# A minibinder against an FCD domain-containing protein

The surface this binder covers is formed by two helices of an FCD domain-containing protein from Solirubrobacter, together with an adjoining loop. It is rich in leucine, with arginine, glutamine and threonine interspersed. The binder, 64 residues long, lays its second and third helices across it.

Target sequence: MSVSRSTSHSLRELRDDGGLDQTLQNLLRALTLNLELRSRYRVFEFEATQDGHDDTARMFRDVRAVQDEQIDRLRAALQLHLGAAGESHAL

Starting binder: MTPAEAKYIIKNGTLDEVIETASKVIRMHAEAMAAGSSKEYIQEILDNIELGKKRLLILLKEAN

A model of the two together, with the target as the first chain:
Amino acid sequence: MSVSRSTSHSLRELRDDGGLDQTLQNLLRALTLNLELRSRYRVFEFEATQDGHDDTARMFRDVRAVQDEQIDRLRAALQLHLGAAGESHAL
Amino acid sequence: MTPAEAKYIIKNGTLDEVIETASKVIRMHAEAMAAGSSKEYIQEILDNIELGKKRLLILLKEAN
């Protein structure tokens, strides 16, 4: 549980020792994994084409397009999270 | 990766590079805590995490 800074702010709980929260860690980890996998799918698509597996290559391309949407959502969530964390440091 | 290398990437990298490095630095923090590393080393990692948070916000705003 965390406590917000005073002032007229919500009484949400303060961060633990070290200044990290679990949500930030999860957002960064999820983004890192998705970015790495997207990069690998590009290679997997190429290799499937070279192996003559055009349906599988198309599958990797299609999944990569869906992944771009997930990355965009995670980036937006990260931006919101970081903006809110800066807000907790009283003016 | 060392704390100095992480700091360089955070200051100079692209958005995706800084995201990846920040994730690694958070892992370095957990590993340093588990290993009983010095307070000075742990603080260097924590400083990099704060730098990463600040840099990420700038880069995310620019991407919009």

Every structure and outcome here is computed, and none has been measured. All substitutions are in the binder, and each mutant is made from and compared with the current lead, initially the starting design.

## 1. Positions 16, 26, 53 and 64

With aspartate 16 to leucine, isoleucine 26 to threonine, lysine 53 to arginine and asparagine 64 to glutamate, the binder is predicted to bind less avidly. It cannot be placed reliably on the target. Leucine cannot keep Asp16's salt bridge to target Arg75, but the other substitutions alter residues touching target Gln25, Leu24, Leu82 and Gln79, so the blame is uncertain.

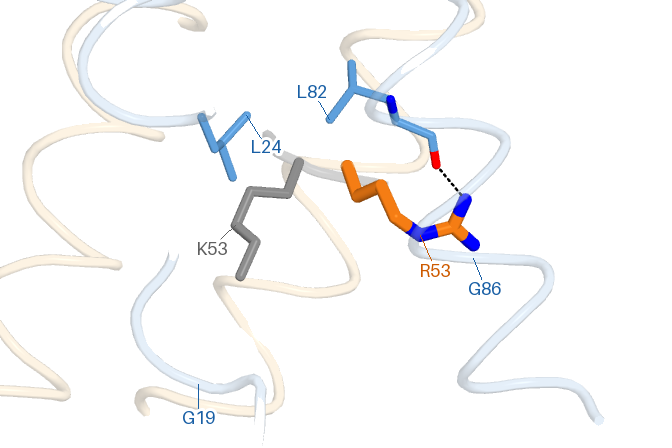
Lysine 53 to arginine near target Leu24 and Leu82, with the old side chain gray, the new one orange and target residues blue. Here and below, any dashes link polar atoms that lie close in one sampled model; the text counts only contacts that most of the models share.

## 2. Positions 11, 27, 30 and 57

For lysine 11 to glutamate, arginine 27 to isoleucine, alanine 30 to histidine and leucine 57 to alanine, computed binding is essentially unaltered. The first three positions make no lasting contact before or after. Binder Leu57 rests against target Leu82 and Gly83, whereas alanine only grazes Leu82. The current lead stays.

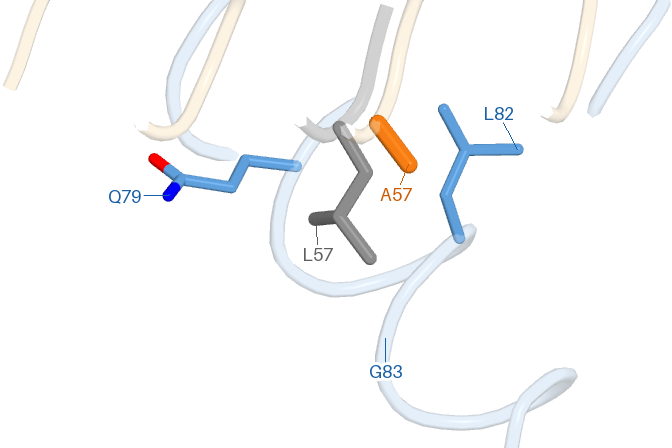
Leucine 57 to alanine, with target Gln79, Leu82 and Gly83.

## 3. Position 60

The leucine 60 to tyrosine mutant is predicted to bind far less strongly than the current lead. On the binder's third helix, Leu60 nestles among target Arg75, Leu78 and Gln79. With tyrosine no convincing complex emerges, perhaps because its rigid ring is too large for that space.

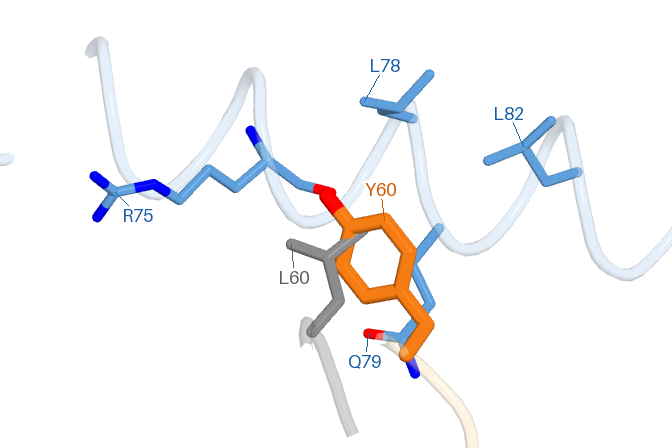
Leucine 60 to tyrosine, with target Arg75, Leu78 and Gln79.

## 4. Positions 15, 26, 53 and 60

Together, leucine 15 to alanine, isoleucine 26 to methionine, lysine 53 to glutamate and leucine 60 to glutamate sharply reduce predicted affinity. The mutant's placement is uncertain. Both replaced leucines lie against target Arg75, so lost nonpolar packing there may contribute.

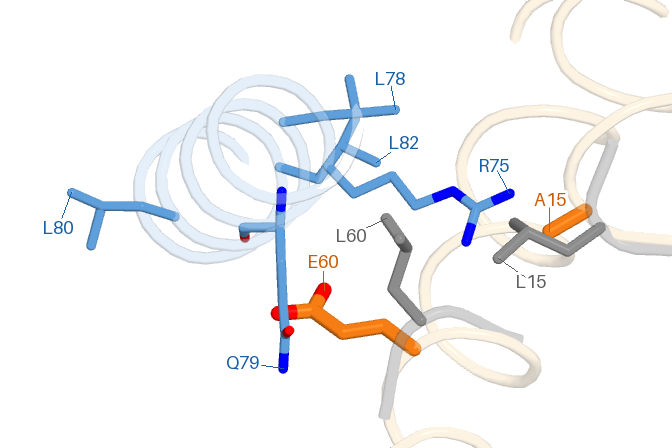
Leucine 60 to glutamate and leucine 15 to alanine, overlaid on the earlier pose near target Arg75 and Leu78.

## 5. Position 57

Here it is leucine 57 to alanine alone, and modelled binding holds. Contact with target Leu82 and Gly83 again dwindles to a light touch on Leu82, while binder Ile26 picks up target Leu20. The larger side chain seems dispensable, but the substitution is not kept.

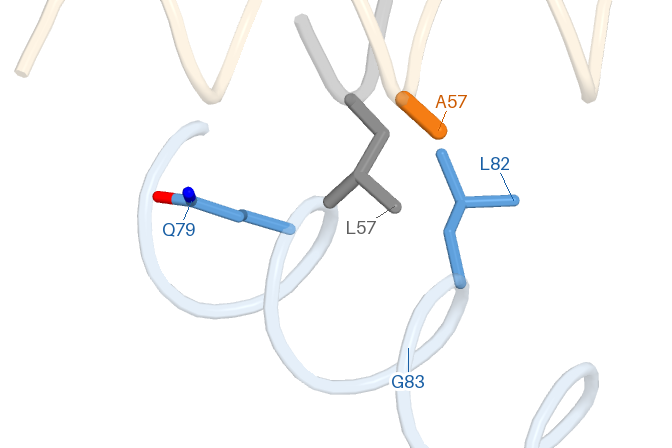
Leucine 57 to alanine beside target Leu82 and Gly83.

## 6. Position 60

With leucine 60 to aspartate, the binder is expected to bind far less avidly. No dependable arrangement is found. A short, charged side chain would probably cover target Leu78 poorly and pay heavily for shedding its water.

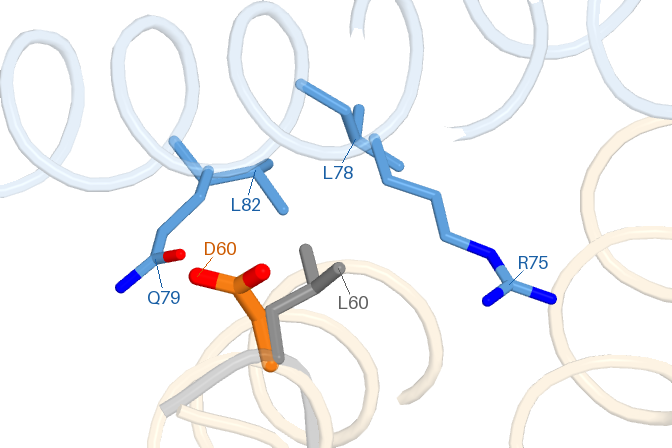
Leucine 60 to aspartate, overlaid on the earlier pose near target Arg75, Leu78 and Gln79.

## 7. Position 53

For lysine 53 to tyrosine, the computation gives much weaker binding. Binder Lys53, on the third helix, spans target Leu24 and Leu82, presumably using its flexible hydrocarbon stem. A bulky ring may not fit there, though there is no trustworthy complex to check.

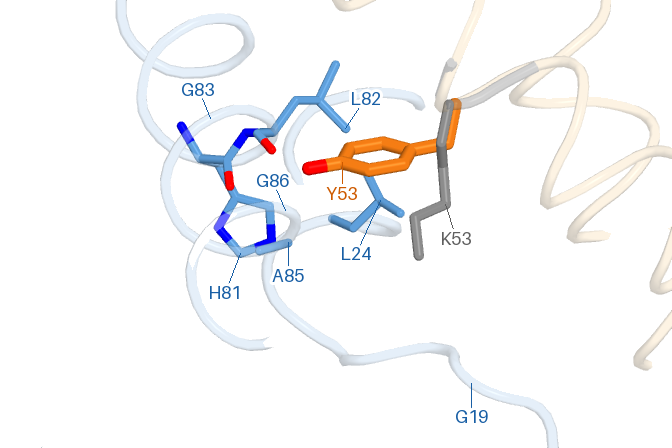
Lysine 53 to tyrosine, overlaid on the earlier pose near target Leu24 and Leu82.

## 8. Position 16

The aspartate 16 to isoleucine mutant is modelled as binding less strongly than the current lead. On the binder's second helix, Asp16 touches target Leu35 and pairs with target Arg75. Isoleucine might suit the leucine but cannot form the salt bridge, and the docking becomes uncertain.

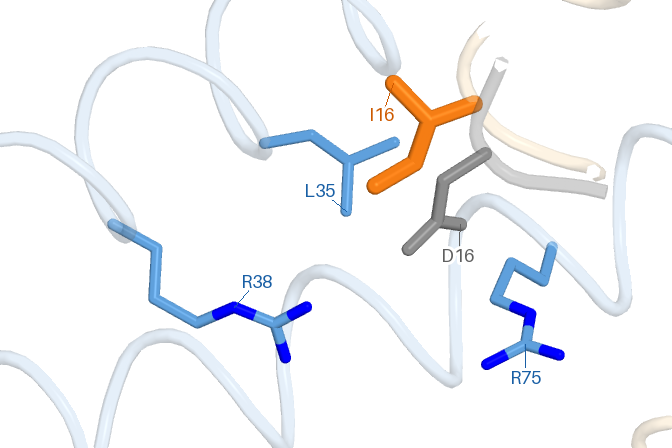
Aspartate 16 to isoleucine, with target Leu35, Arg38 and Arg75.

## 9. Positions 20, 26, 49 and 60

Combining glutamate 20 to asparagine, isoleucine 26 to lysine, isoleucine 49 to valine and leucine 60 to glutamine greatly reduces predicted affinity. The original residues meet target Thr32, Gln25, Leu20 and the patch around Leu78, respectively; their replacements cannot be located reliably. Losing binder Leu60 is a likely contributor, though not isolated here.

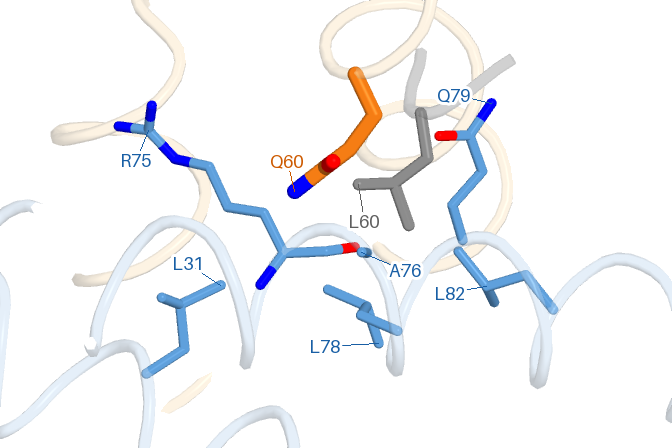
Leucine 60 to glutamine, with target Arg75, Leu78 and Gln79.

## 10. Position 19

Next is isoleucine 19 to tyrosine, and computed binding worsens severely. Binder Ile19, on the second helix, sits against target Leu31. The mutant has no well-defined binding mode, suggesting that a long ring with a polar tip cannot be accommodated between the helices.

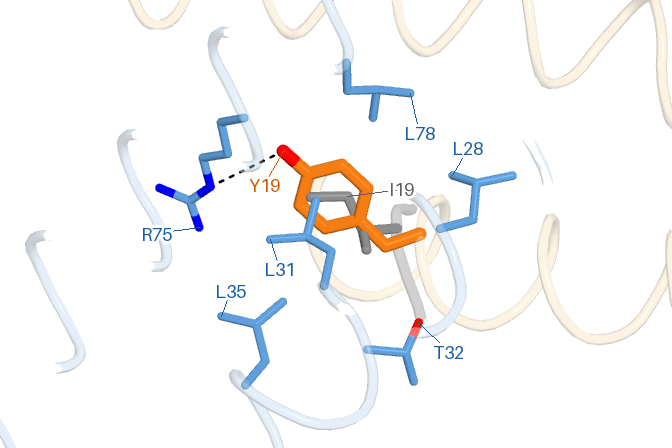
Isoleucine 19 to tyrosine, with target Leu28, Leu31 and Leu35.

## 11. Position 20

With glutamate 20 to isoleucine, the binder is predicted to bind more avidly. This second-helix position keeps its contact with target Thr32 and now reaches target Leu35, although binder Leu57 slips off target Leu82. A branched hydrocarbon plausibly suits these methyl-bearing neighbours better than a carboxylate does. This mutant becomes the current lead.

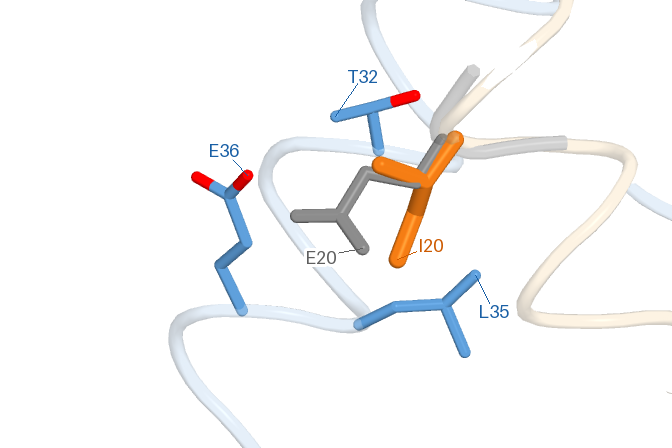
Glutamate 20 to isoleucine, with target Thr32, Leu35 and Glu36.

## 12. Position 23

For serine 23 to threonine, computed binding is tighter. The serine, on the second helix, touches target Leu28 and Thr32. Threonine hydrogen-bonds to the target's Leu28 backbone and Thr32, and lies against its Arg29 and Thr32; the added methyl may fill space while steadying the hydroxyl.

Elsewhere, binder Lys53 gains a hydrogen bond to the backbone of target Gly19, and binder Ile20 loses target Leu35. The current lead now carries Ile20 and Thr23.

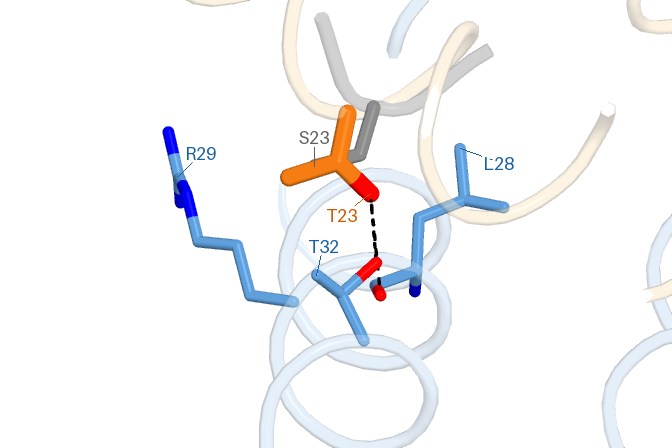
Serine 23 to threonine, with target Leu28, Arg29 and Thr32.

## 13. Position 16

The aspartate 16 to alanine mutant is expected to bind less strongly than the current lead. By now binder Asp16 forms salt bridges with both Arg38 and Arg75 of the target. Alanine gives these up and only brushes target Leu35. Since a larger nonpolar residue also fares worse, the charge probably matters.

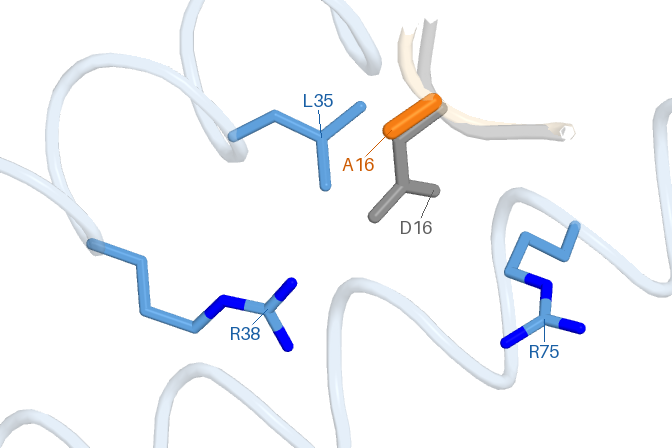
Aspartate 16 to alanine, with target Leu35, Arg38 and Arg75.

## 14. Positions 16, 19, 20 and 61

Together, aspartate 16 to tyrosine, isoleucine 19 to leucine, isoleucine 20 to histidine and lysine 61 to leucine greatly reduce modelled affinity. Binder Tyr16 leaves the arginines for target Thr32 and Glu36, and Leu19 keeps target Leu31 but loses Leu35. Binder His20 stays on target Thr32, while Leu61 settles against target Gln79.

The whole binder shifts, taking its Ala22 off target Leu28 and costing Thr23 the backbone hydrogen bond and its contact with target Arg29. The damage thus seems to spread beyond the substituted positions.

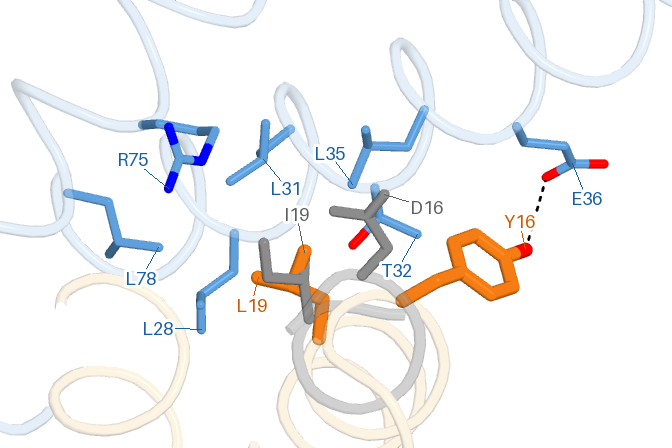
Isoleucine 19 to leucine and aspartate 16 to tyrosine, with target Leu31, Thr32, Leu35 and Glu36.

## 15. Positions 16, 33, 56 and 57

Here the substitutions are aspartate 16 to alanine, methionine 33 to arginine, leucine 56 to glutamate and leucine 57 to phenylalanine, and predicted binding worsens sharply. No credible complex results. Binder Ala16 is already unfavorable alone, while position 33 has no stable contact to lose. A charge at 56, near target Leu28 and Leu82, or a ring at 57, against target Gly83, could add to the cost.

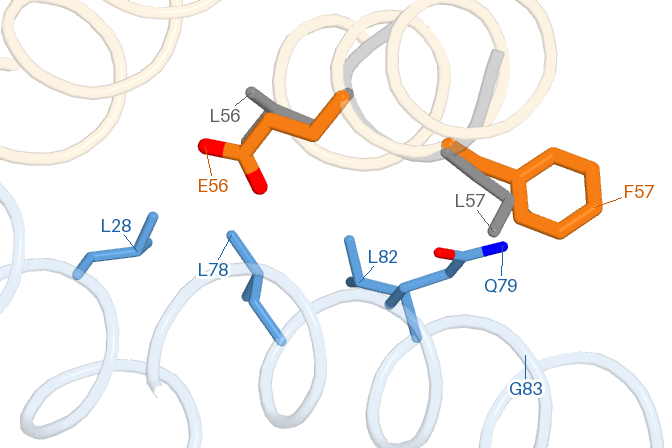
Leucine 57 to phenylalanine and leucine 56 to glutamate, overlaid on the earlier pose near target Leu28, Leu82 and Gly83.

## 16. Positions 16, 22, 26 and 61

With aspartate 16 to leucine, alanine 22 to leucine, isoleucine 26 to glutamate and lysine 61 to histidine, the binder is predicted to bind far less avidly. Its position on the target is unresolved. Besides removing the salt bridges, these changes may crowd target Leu28 from position 22 and put a charge beside target Leu20 from position 26.

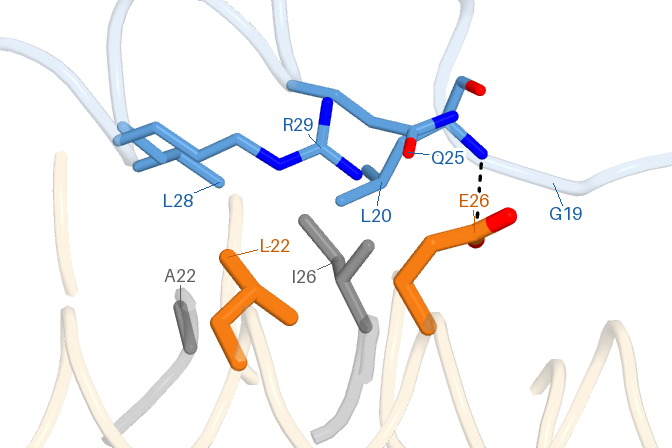
Isoleucine 26 to glutamate and alanine 22 to leucine, with target Leu20, Gln25 and Leu28.

## 17. Position 60

For leucine 60 to glutamine alone, computed binding is far weaker. Glutamine retains target Gln79 but loses Arg75 and Leu78. The second helix's contacts change too: binder Leu15, Ile19 and Ala22 part from target Arg75, Leu35 and Leu28, respectively, while Ile19 gains target Leu78 and Ile20 regains target Leu35. Glutamine is close to leucine in size, so nonpolar character appears important here.

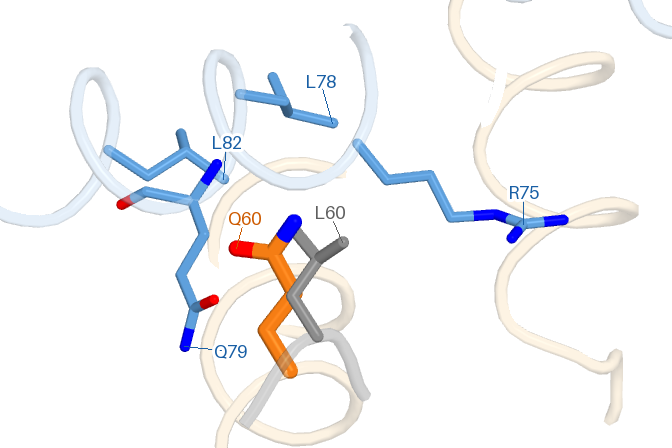
Leucine 60 to glutamine beside target Arg75, Leu78, Gln79 and Leu82.

## 18. Position 52

The glycine 52 to serine mutant is modelled as binding about as strongly as the current lead. Neither residue at this third-helix position engages the target consistently, and the glycine is retained.

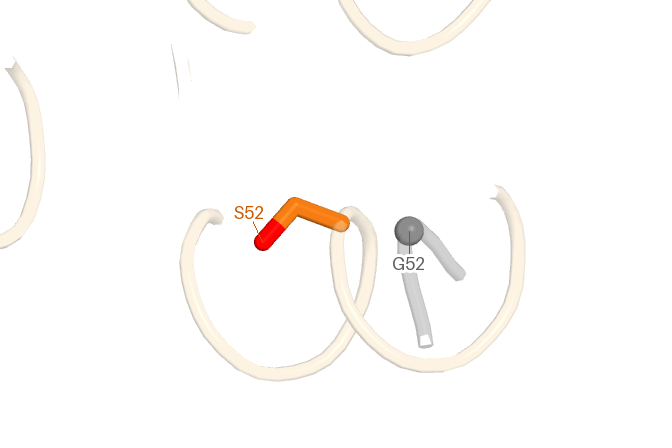
Glycine 52 to serine, with no target residue near enough to draw.

## 19. Positions 11, 23, 26 and 34

Combining lysine 11 to glutamate, threonine 23 to asparagine, isoleucine 26 to phenylalanine and alanine 34 to lysine enhances predicted affinity. Where binder Ile26 reaches target Leu20 and Gln25, phenylalanine also covers Leu24 and Leu28. Binder Asn23 lies against target Leu28, Arg29 and Thr32 without threonine's hydrogen bonds, and positions 11 and 34 remain unengaged.

Binder His29 takes over from Ile49 on target Leu20, and binder Lys53 loses its bond to target Gly19. The ring's wider coverage of leucines is an attractive explanation for the gain, but no mutant isolates it. All four substitutions are kept.

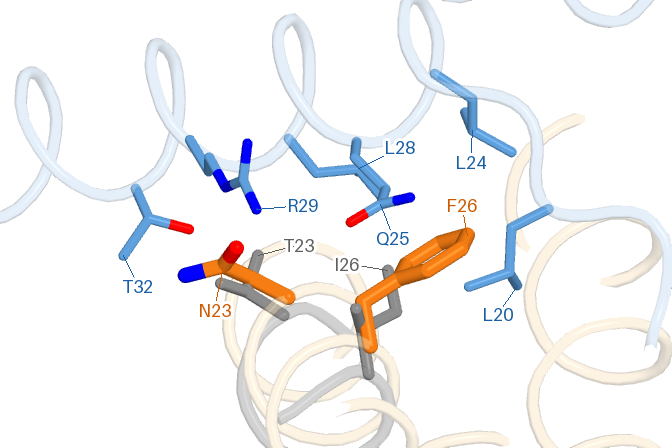
Isoleucine 26 to phenylalanine and threonine 23 to asparagine, with target Leu20, Leu24, Leu28 and Thr32.

## The resulting design and the target's preferences

Mutant 19 is the best design overall and is predicted to bind far better than the start. It carries Glu11, Ile20, Asn23, Phe26 and Lys34.

Final binder: MTPAEAKYIIENGTLDEVIITANKVFRMHAEAMKAGSSKEYIQEILDNIELGKKRLLILLKEAN

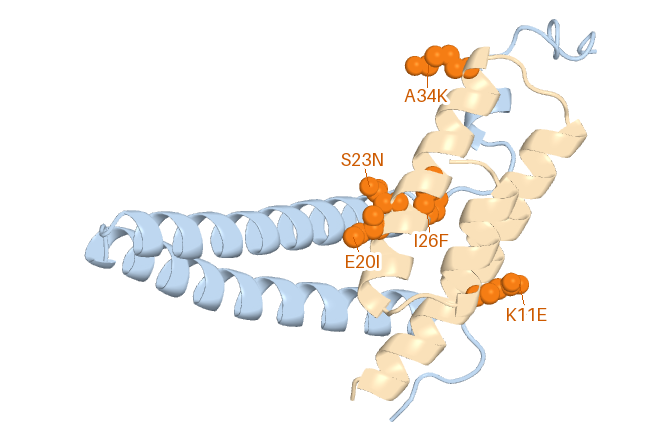
The final complex, with the target pale blue, the binder pale orange and side chains that differ from the start as orange spheres.

The predictions favor closely fitted nonpolar side chains over the target's leucines, with an acidic anchor beside them. The clearest preferences are binder Leu60 against target Arg75, Leu78 and Gln79, and binder Asp16 paired with target Arg38 and Arg75. Binder Ile19 on target Leu31 and Lys53 across target Leu24 and Leu82 are both strongly preferred to tyrosine.

The modelled gains centre on the second helix. Near target Thr32, isoleucine is favored over glutamate at 20, and threonine over serine at 23. Binder Asn23 and Phe26 belong to the best design, though they are supported only as part of a group.

The predictions argue against removing the charge at 16, putting polar or charged residues at 60, and introducing tyrosine at 19, 53 or 60. Trimming binder Leu57 to alanine makes little computed difference, so a residue can touch the target without contributing much to predicted affinity.